A binder for this site on a four-helix bundle copper-binding protein from Planctomycetota faces a mixed surface. Nonpolar side chains, which are favorably buried away from water, lie beside carboxylates, which are costly to bury without a partner. A minibinder of 66 residues must accommodate both. Every structure and binding outcome described here is a computational prediction, not a measurement.

Target sequence: MDRRNVISALAAAPAAVMASTAVRADDHQHSHSHTDGLDLRCALTCSDCVAHCENCVAACLEALADGMDDMMDCIKICQDCADICRACAASDARGGPMSASIMKLCIESCKRCVAECEKHDHPECQACAKACRACIEACQAEQ

Starting binder sequence: MKKPLSSQKLIIIINALKRQANQPLPPHQKKRLKRILKKFIKRLEKQEKQGGKIIDDLLKLYESLK

Modelled complex:
Amino acid sequence: MDRRNVISALAAAPAAVMASTAVRADDHQHSHSHTDGLDLRCALTCSDCVAHCENCVAACLEALADGMDDMMDCIKICQDCADICRACAASDARGGPMSASIMKLCIESCKRCVAECEKHDHPECQACAKACRACIEACQAEQ
Amino acid sequence: MKKPLSSQKLIIIINALKRQANQPLPPHQKKRLKRILKKFIKRLEKQEKQGGKIIDDLLKLYESLK
């Protein structure tokens, strides 16, 4: 009756794939841009654009719930823009080899988002258009 | 008498609402999302098509925000 070692050592922690990597804002190995501090502006404006696009989607959903059936394009365009700007902010901040291609897509997506959001009188849509314009300008300057 | 929402539009709306709910939301944004969910539930109840499954999904989402 001496089974002191029956303790199963397998605490099956759910696979903690810790993807909690600090996003480095600088490239410590290669300084390829002539204005390295400017590279953060695209990433930071993309992050701000994400927040505004998600807030705009919420406003479009509320307007649609109230019977404004012409909000479907705004929802789709702003969701795409939020997703693309998330990828752009992350890739640009780390100087990834795909960042130039993602940035071009981000600029295109923000232009579509501006055109759609300006059609709508909601403050969230107007703020989103303004944030997307700032993102376009910052990311174009980095191209 | 609002226009009935088509099945295709409902799929887009429901997925957008789930996406909003899956974000970290500060309290004022949770309150807004709850209001939006209530409005959609009321709109679907008036739509004579049986949106019972969709209404149940929206109610579950509403309760998850409490």

In the starting model, two binder helices lie against a largely helical face of the target. Target L61, L64 and M72 form a nonpolar patch, bordered by the acidic E54, E62, D66, D69, D83 and E124. Each step makes one change to the parent sequence, meaning the best design up to that point.

## Step 1: I36Y

I36Y is predicted to diminish binding sharply. In the binder's second helix, I36 rests against target A58, L61 and E62. Tyrosine keeps L61 and E62 but loses A58, while binder R32 leaves target A59 and binder K39 loses its salt bridge to E62. The ring is probably too bulky for this space and disturbs its neighbors. I36 stays.

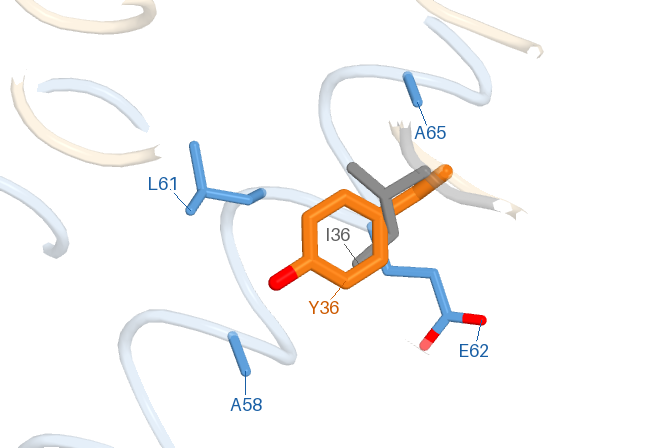
I36Y beside target A58, L61, E62 and A65, with the old binder overlaid on the new pose, the old side chain gray, the new one orange and target residues blue. These views use one predicted model apiece and draw its polar contacts as dashes; the description keeps to bonds found in a majority of the models.

## Step 2: I13W

With I13W, the complex is predicted to be destabilized. Binder I13, in the first helix, touches both L64 and M72 of the target, whereas tryptophan reaches only L64. A broad, rigid ring seems to fit this patch less well than a compact branched chain, and the change is dropped.

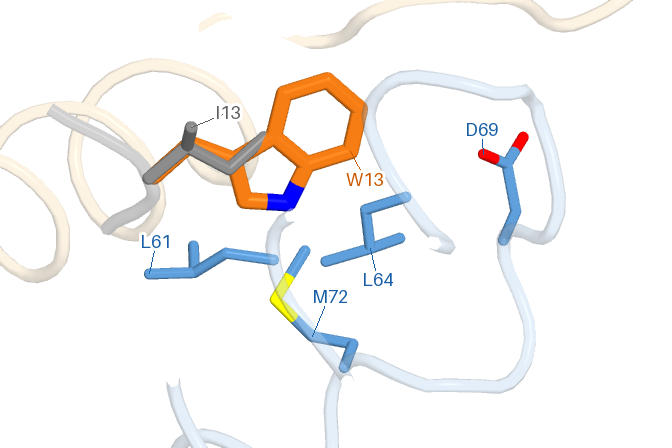
I13W with target L61, L64, D69 and M72.

## Step 3: I36N

I36N is predicted to destabilize the complex severely and is discarded. Asparagine remains against target L61 and E62 and replaces isoleucine's nonpolar contact at A58 with a hydrogen bond to that residue's backbone. The bond probably cannot repay the cost of burying an amide. Together with I36Y, this suggests that the position needs both moderate size and nonpolar character.

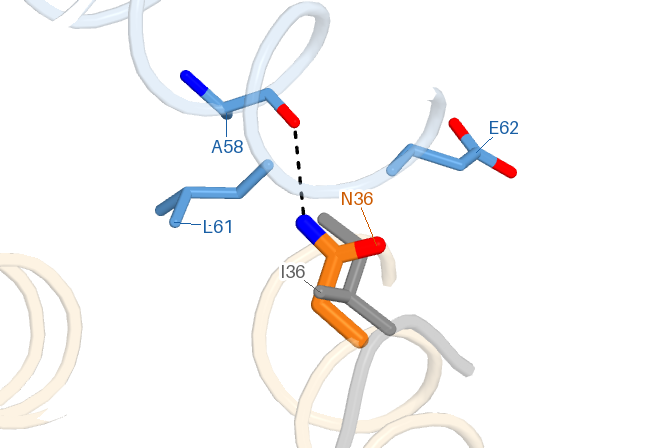
I36N with target A58, L61 and E62.

## Step 4: I12S

The change I12S is predicted to diminish binding. From the first helix, I12 lies against target M72 and K76, which serine only grazes. The small polar side chain presumably leaves the methionine and the hydrocarbon stem of the lysine uncovered. The parent sequence keeps I12.

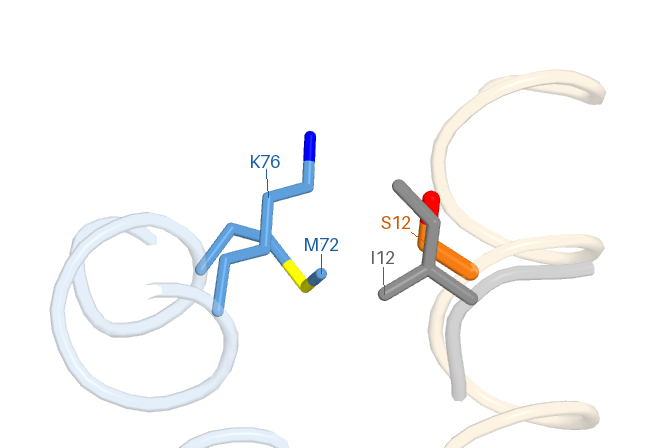
I12S with target M72 and K76.

## Step 5: K38R

K38R is predicted to leave binding essentially unchanged. Neither side chain makes a lasting contact with the target from this position in the second helix, and the positive charge is conserved. The change is not adopted.

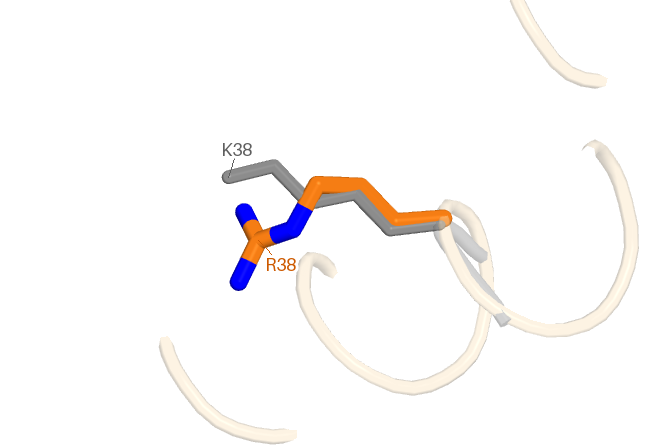
K38R, with no target residue near enough to be drawn.

## Step 6: R19Q

For R19Q, the predicted stability of the complex is about the same. Binder R19, in the first helix, forms salt bridges with target E54 and D83 and touches Q79, but also sits near the positive R86. Glutamine hydrogen-bonds to E54, Q79 and D83 instead. These bonds, and relief from repulsion, may offset the lost salt bridges. R19 is retained.

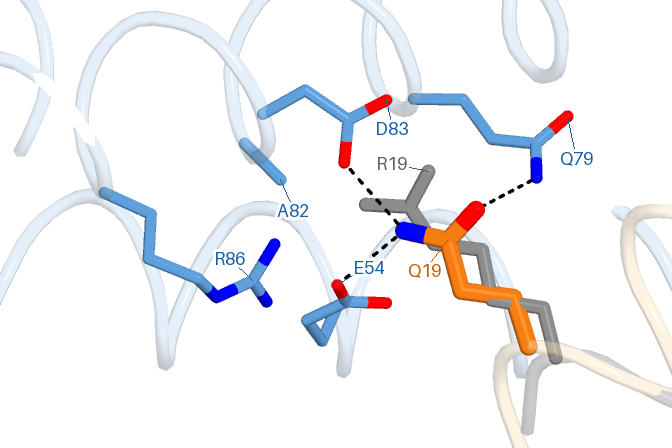
R19Q with target E54, Q79, A82, D83 and R86.

## Step 7: Q23L

Q23L is predicted to boost binding. In the loop between the binder's helices, glutamine and leucine both lean against target E54, so the contacts alone do not explain the gain. Leucine may cover the hydrocarbon part of the glutamate more favorably. The parent sequence now includes L23.

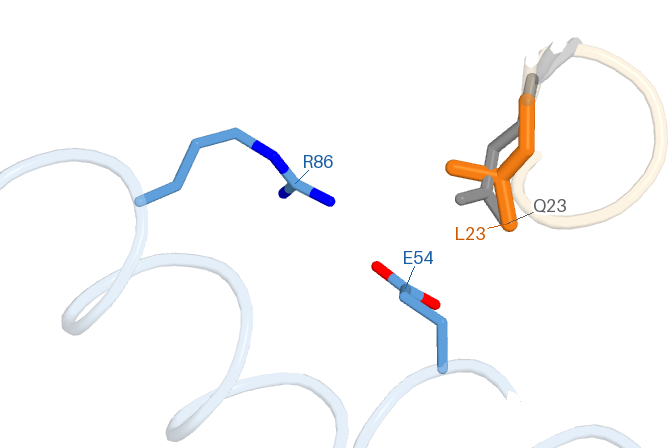
Q23L with target E54 and R86.

## Step 8: F40H

F40H is predicted to destabilize the complex. Binder F40, in the second helix, covers target L61, L64 and A65. Histidine keeps L64 and A65 but meets L61 through a hydrogen bond to its backbone. Binder R32 also loses touch with target A58 and A59, and binder K39 no longer rests against D66. A smaller, polar ring appears to be a poor match for this hydrophobic patch, and F40 remains.

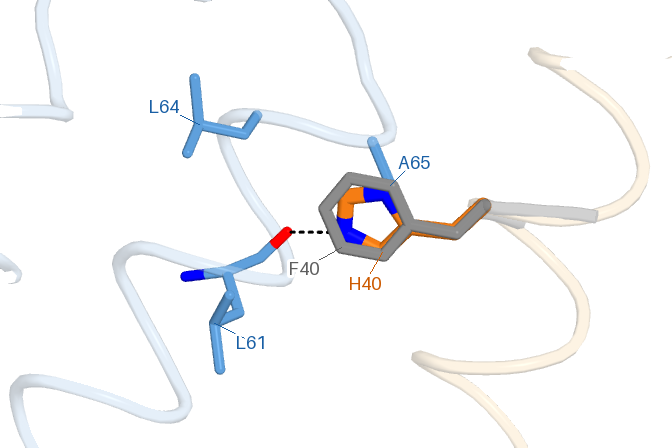
F40H with target L61, L64 and A65.

## Step 9: K2L

K2L is predicted to have little effect on binding. In the parent sequence, this lysine in the binder's N-terminal tail has no persistent partner. Leucine settles against target G67, in a loop, and the binder shifts its position. The small peripheral contact brings no evident benefit, so K2 is kept.

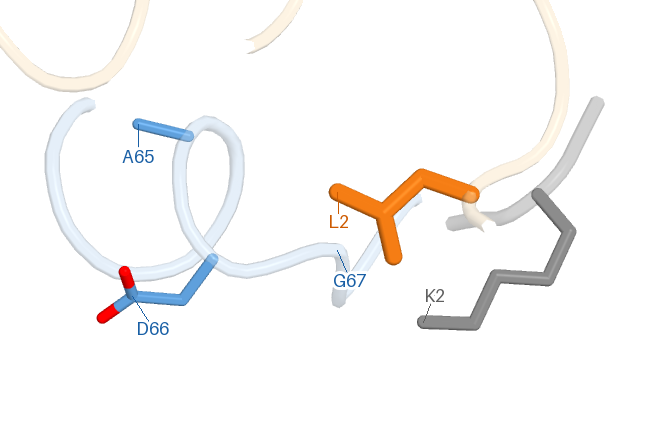
K2L with target A65, D66 and G67, the old binder overlaid on the new pose.

## Step 10: L5I

L5I is predicted neither to stabilize nor to destabilize the complex appreciably. Binder L5, also in the tail, only brushes target D69, and isoleucine makes no regular contact. There seems to be little to lose here, and the parent sequence stands.

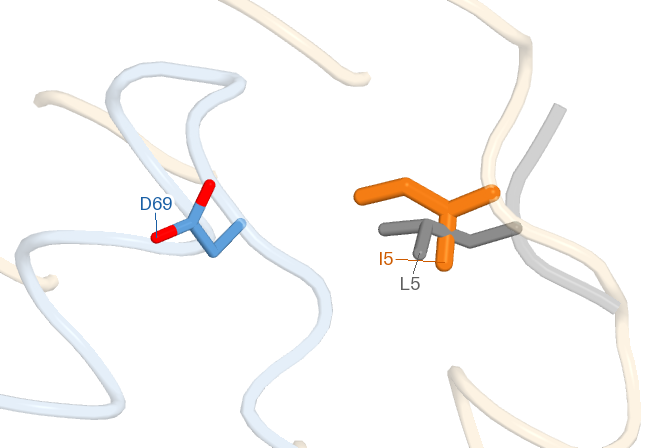
L5I with target D69.

## Step 11: Q20E

Diminished binding is predicted for Q20E. Binder Q20, in the first helix, hydrogen-bonds to the side chain and backbone of target E54 and lies against V57 and A58. Of these interactions, glutamate keeps only the V57 contact. It lacks the amide's hydrogen-bond donor and puts a negative charge beside E54, which probably outweighs a new bond from the backbone of binder A16 to target Q79. Q20 stays.

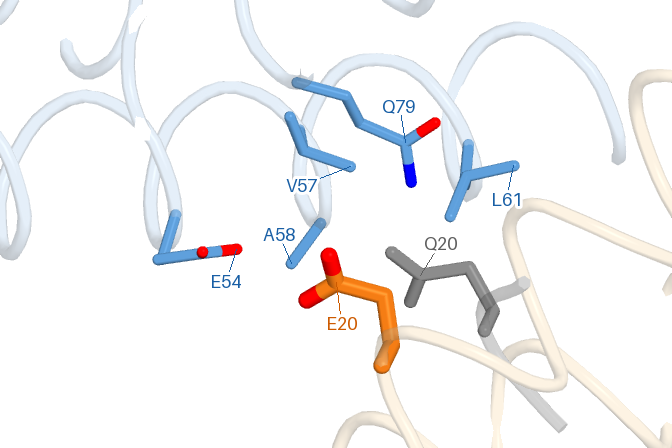
Q20E with target E54, V57, A58, L61 and Q79.

## Step 12: L17D

L17D is predicted to destabilize the complex greatly and is rejected. Binder L17, in the first helix, sits against target L61. With aspartate, the binder cannot be placed reliably, so no new contacts can be described. Burying a charge against leucine would be costly, and aspartate may also weaken the helix.

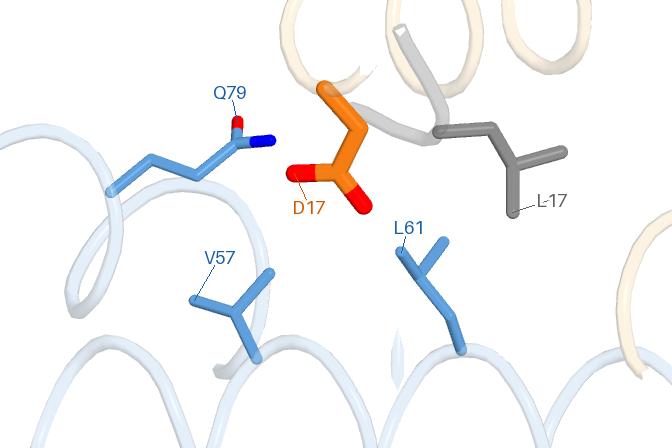
L17D with target V57, L61 and Q79.

## Step 13: M1K

M1K is predicted to stabilize the complex. Neither residue at the binder's N-terminus holds a contact with the target, and elsewhere binder R19 loses its salt bridge to target E54. The contacts therefore do not account for the improvement, although added positive charge might favor an acidic site at long range. K1 joins L23 in the parent sequence.

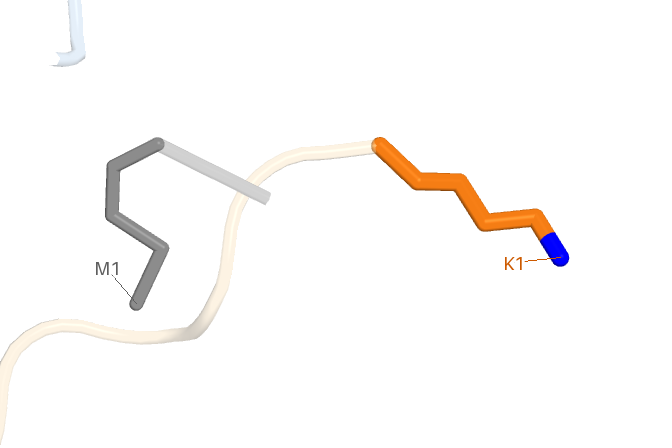
M1K with the old binder overlaid on the new pose and no target residue close enough to show.

## Step 14: K9E

K9E is predicted to leave binding much as it was. At this position in the first helix, lysine and glutamate both touch target M72, probably through their methylene groups. Tolerance of this reversal cautions against treating net charge as a general explanation. K9 is retained.

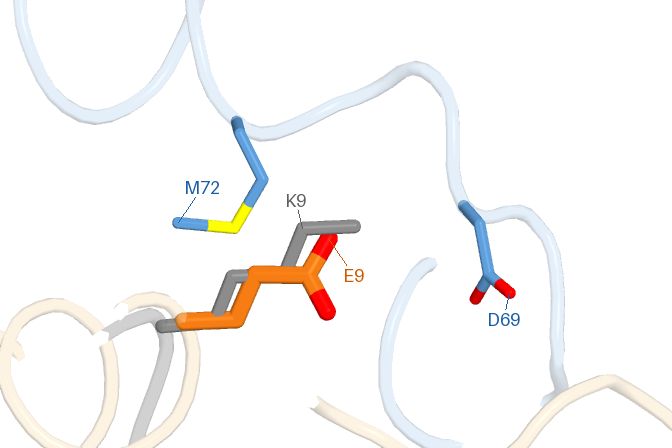
K9E with target D69 and M72.

## Step 15: R35K

R35K makes little difference to the predicted stability of the complex. Binder R35, in the second helix, forms a salt bridge with target E62, whereas lysine finds no lasting partner. Meanwhile, binder R19 gains a contact with target Q79. The bridge may be dispensable because binder R32 and K39 also pair with E62. The change is not carried forward.

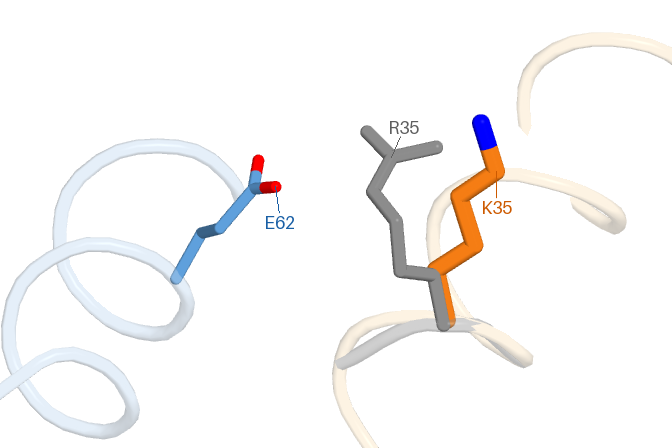
R35K with target E62.

## Step 16: R35H

R35H is predicted neither to boost nor to diminish binding noticeably. Histidine gives up the salt bridge and only skims target E62, while binder R19 regains its bridge to target E54. As with lysine, losing this interaction appears to cost little. The parent sequence keeps R35.

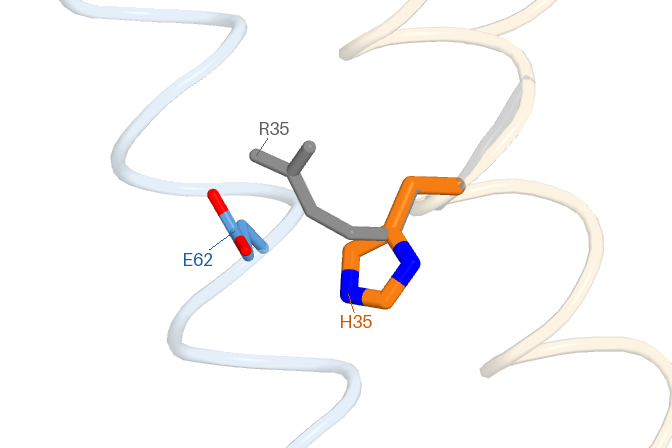
R35H with target E62, the old binder overlaid on the new pose.

## The resulting design and what the site favors

The best design is M1K+Q23L. It is predicted to bind better than the starting sequence, and its interface is modelled with confidence.

Final binder sequence: KKKPLSSQKLIIIINALKRQANLPLPPHQKKRLKRILKKFIKRLEKQEKQGGKIIDDLLKLYESLK

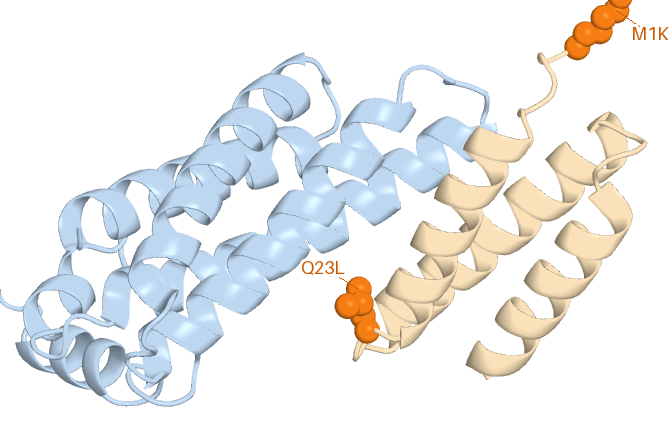
The whole final complex, with the target pale blue, the binder pale orange and the side chains changed by M1K+Q23L as orange spheres.

The predictions favor a well-fitted hydrophobic center. Binder L17, I36 and F40 converge on target L61, while binder I12 and I13 cover target M72, with I13 and F40 also reaching L64. Positions 12, 13, 17 and 36 are best served by branched aliphatic side chains among those tried, and position 40 by a nonpolar aromatic ring. Next to target E54, the models prefer a neutral hydrogen-bond donor at binder position 20 and leucine at 23. Lysine is favored at position 1, for reasons that remain unclear.

Around this center, basic binder residues meet target acids: R19 with D83, R32 with E62 and E124, R35 with E62, K39 with E62 and D66, and R43 with D69. Positions 19 and 35 tolerate the polar replacements tried, while 32, 39 and 43 are untested. The changes at 2, 5, 9 and 38 also matter little.

The predictions argue against large rings at binder positions 13 and 36, a small polar residue at 12, and a carboxylate facing target E54 from position 20. They also disfavor polar or charged groups at 17, 36 and 40, even where these gain a hydrogen bond to the target's backbone.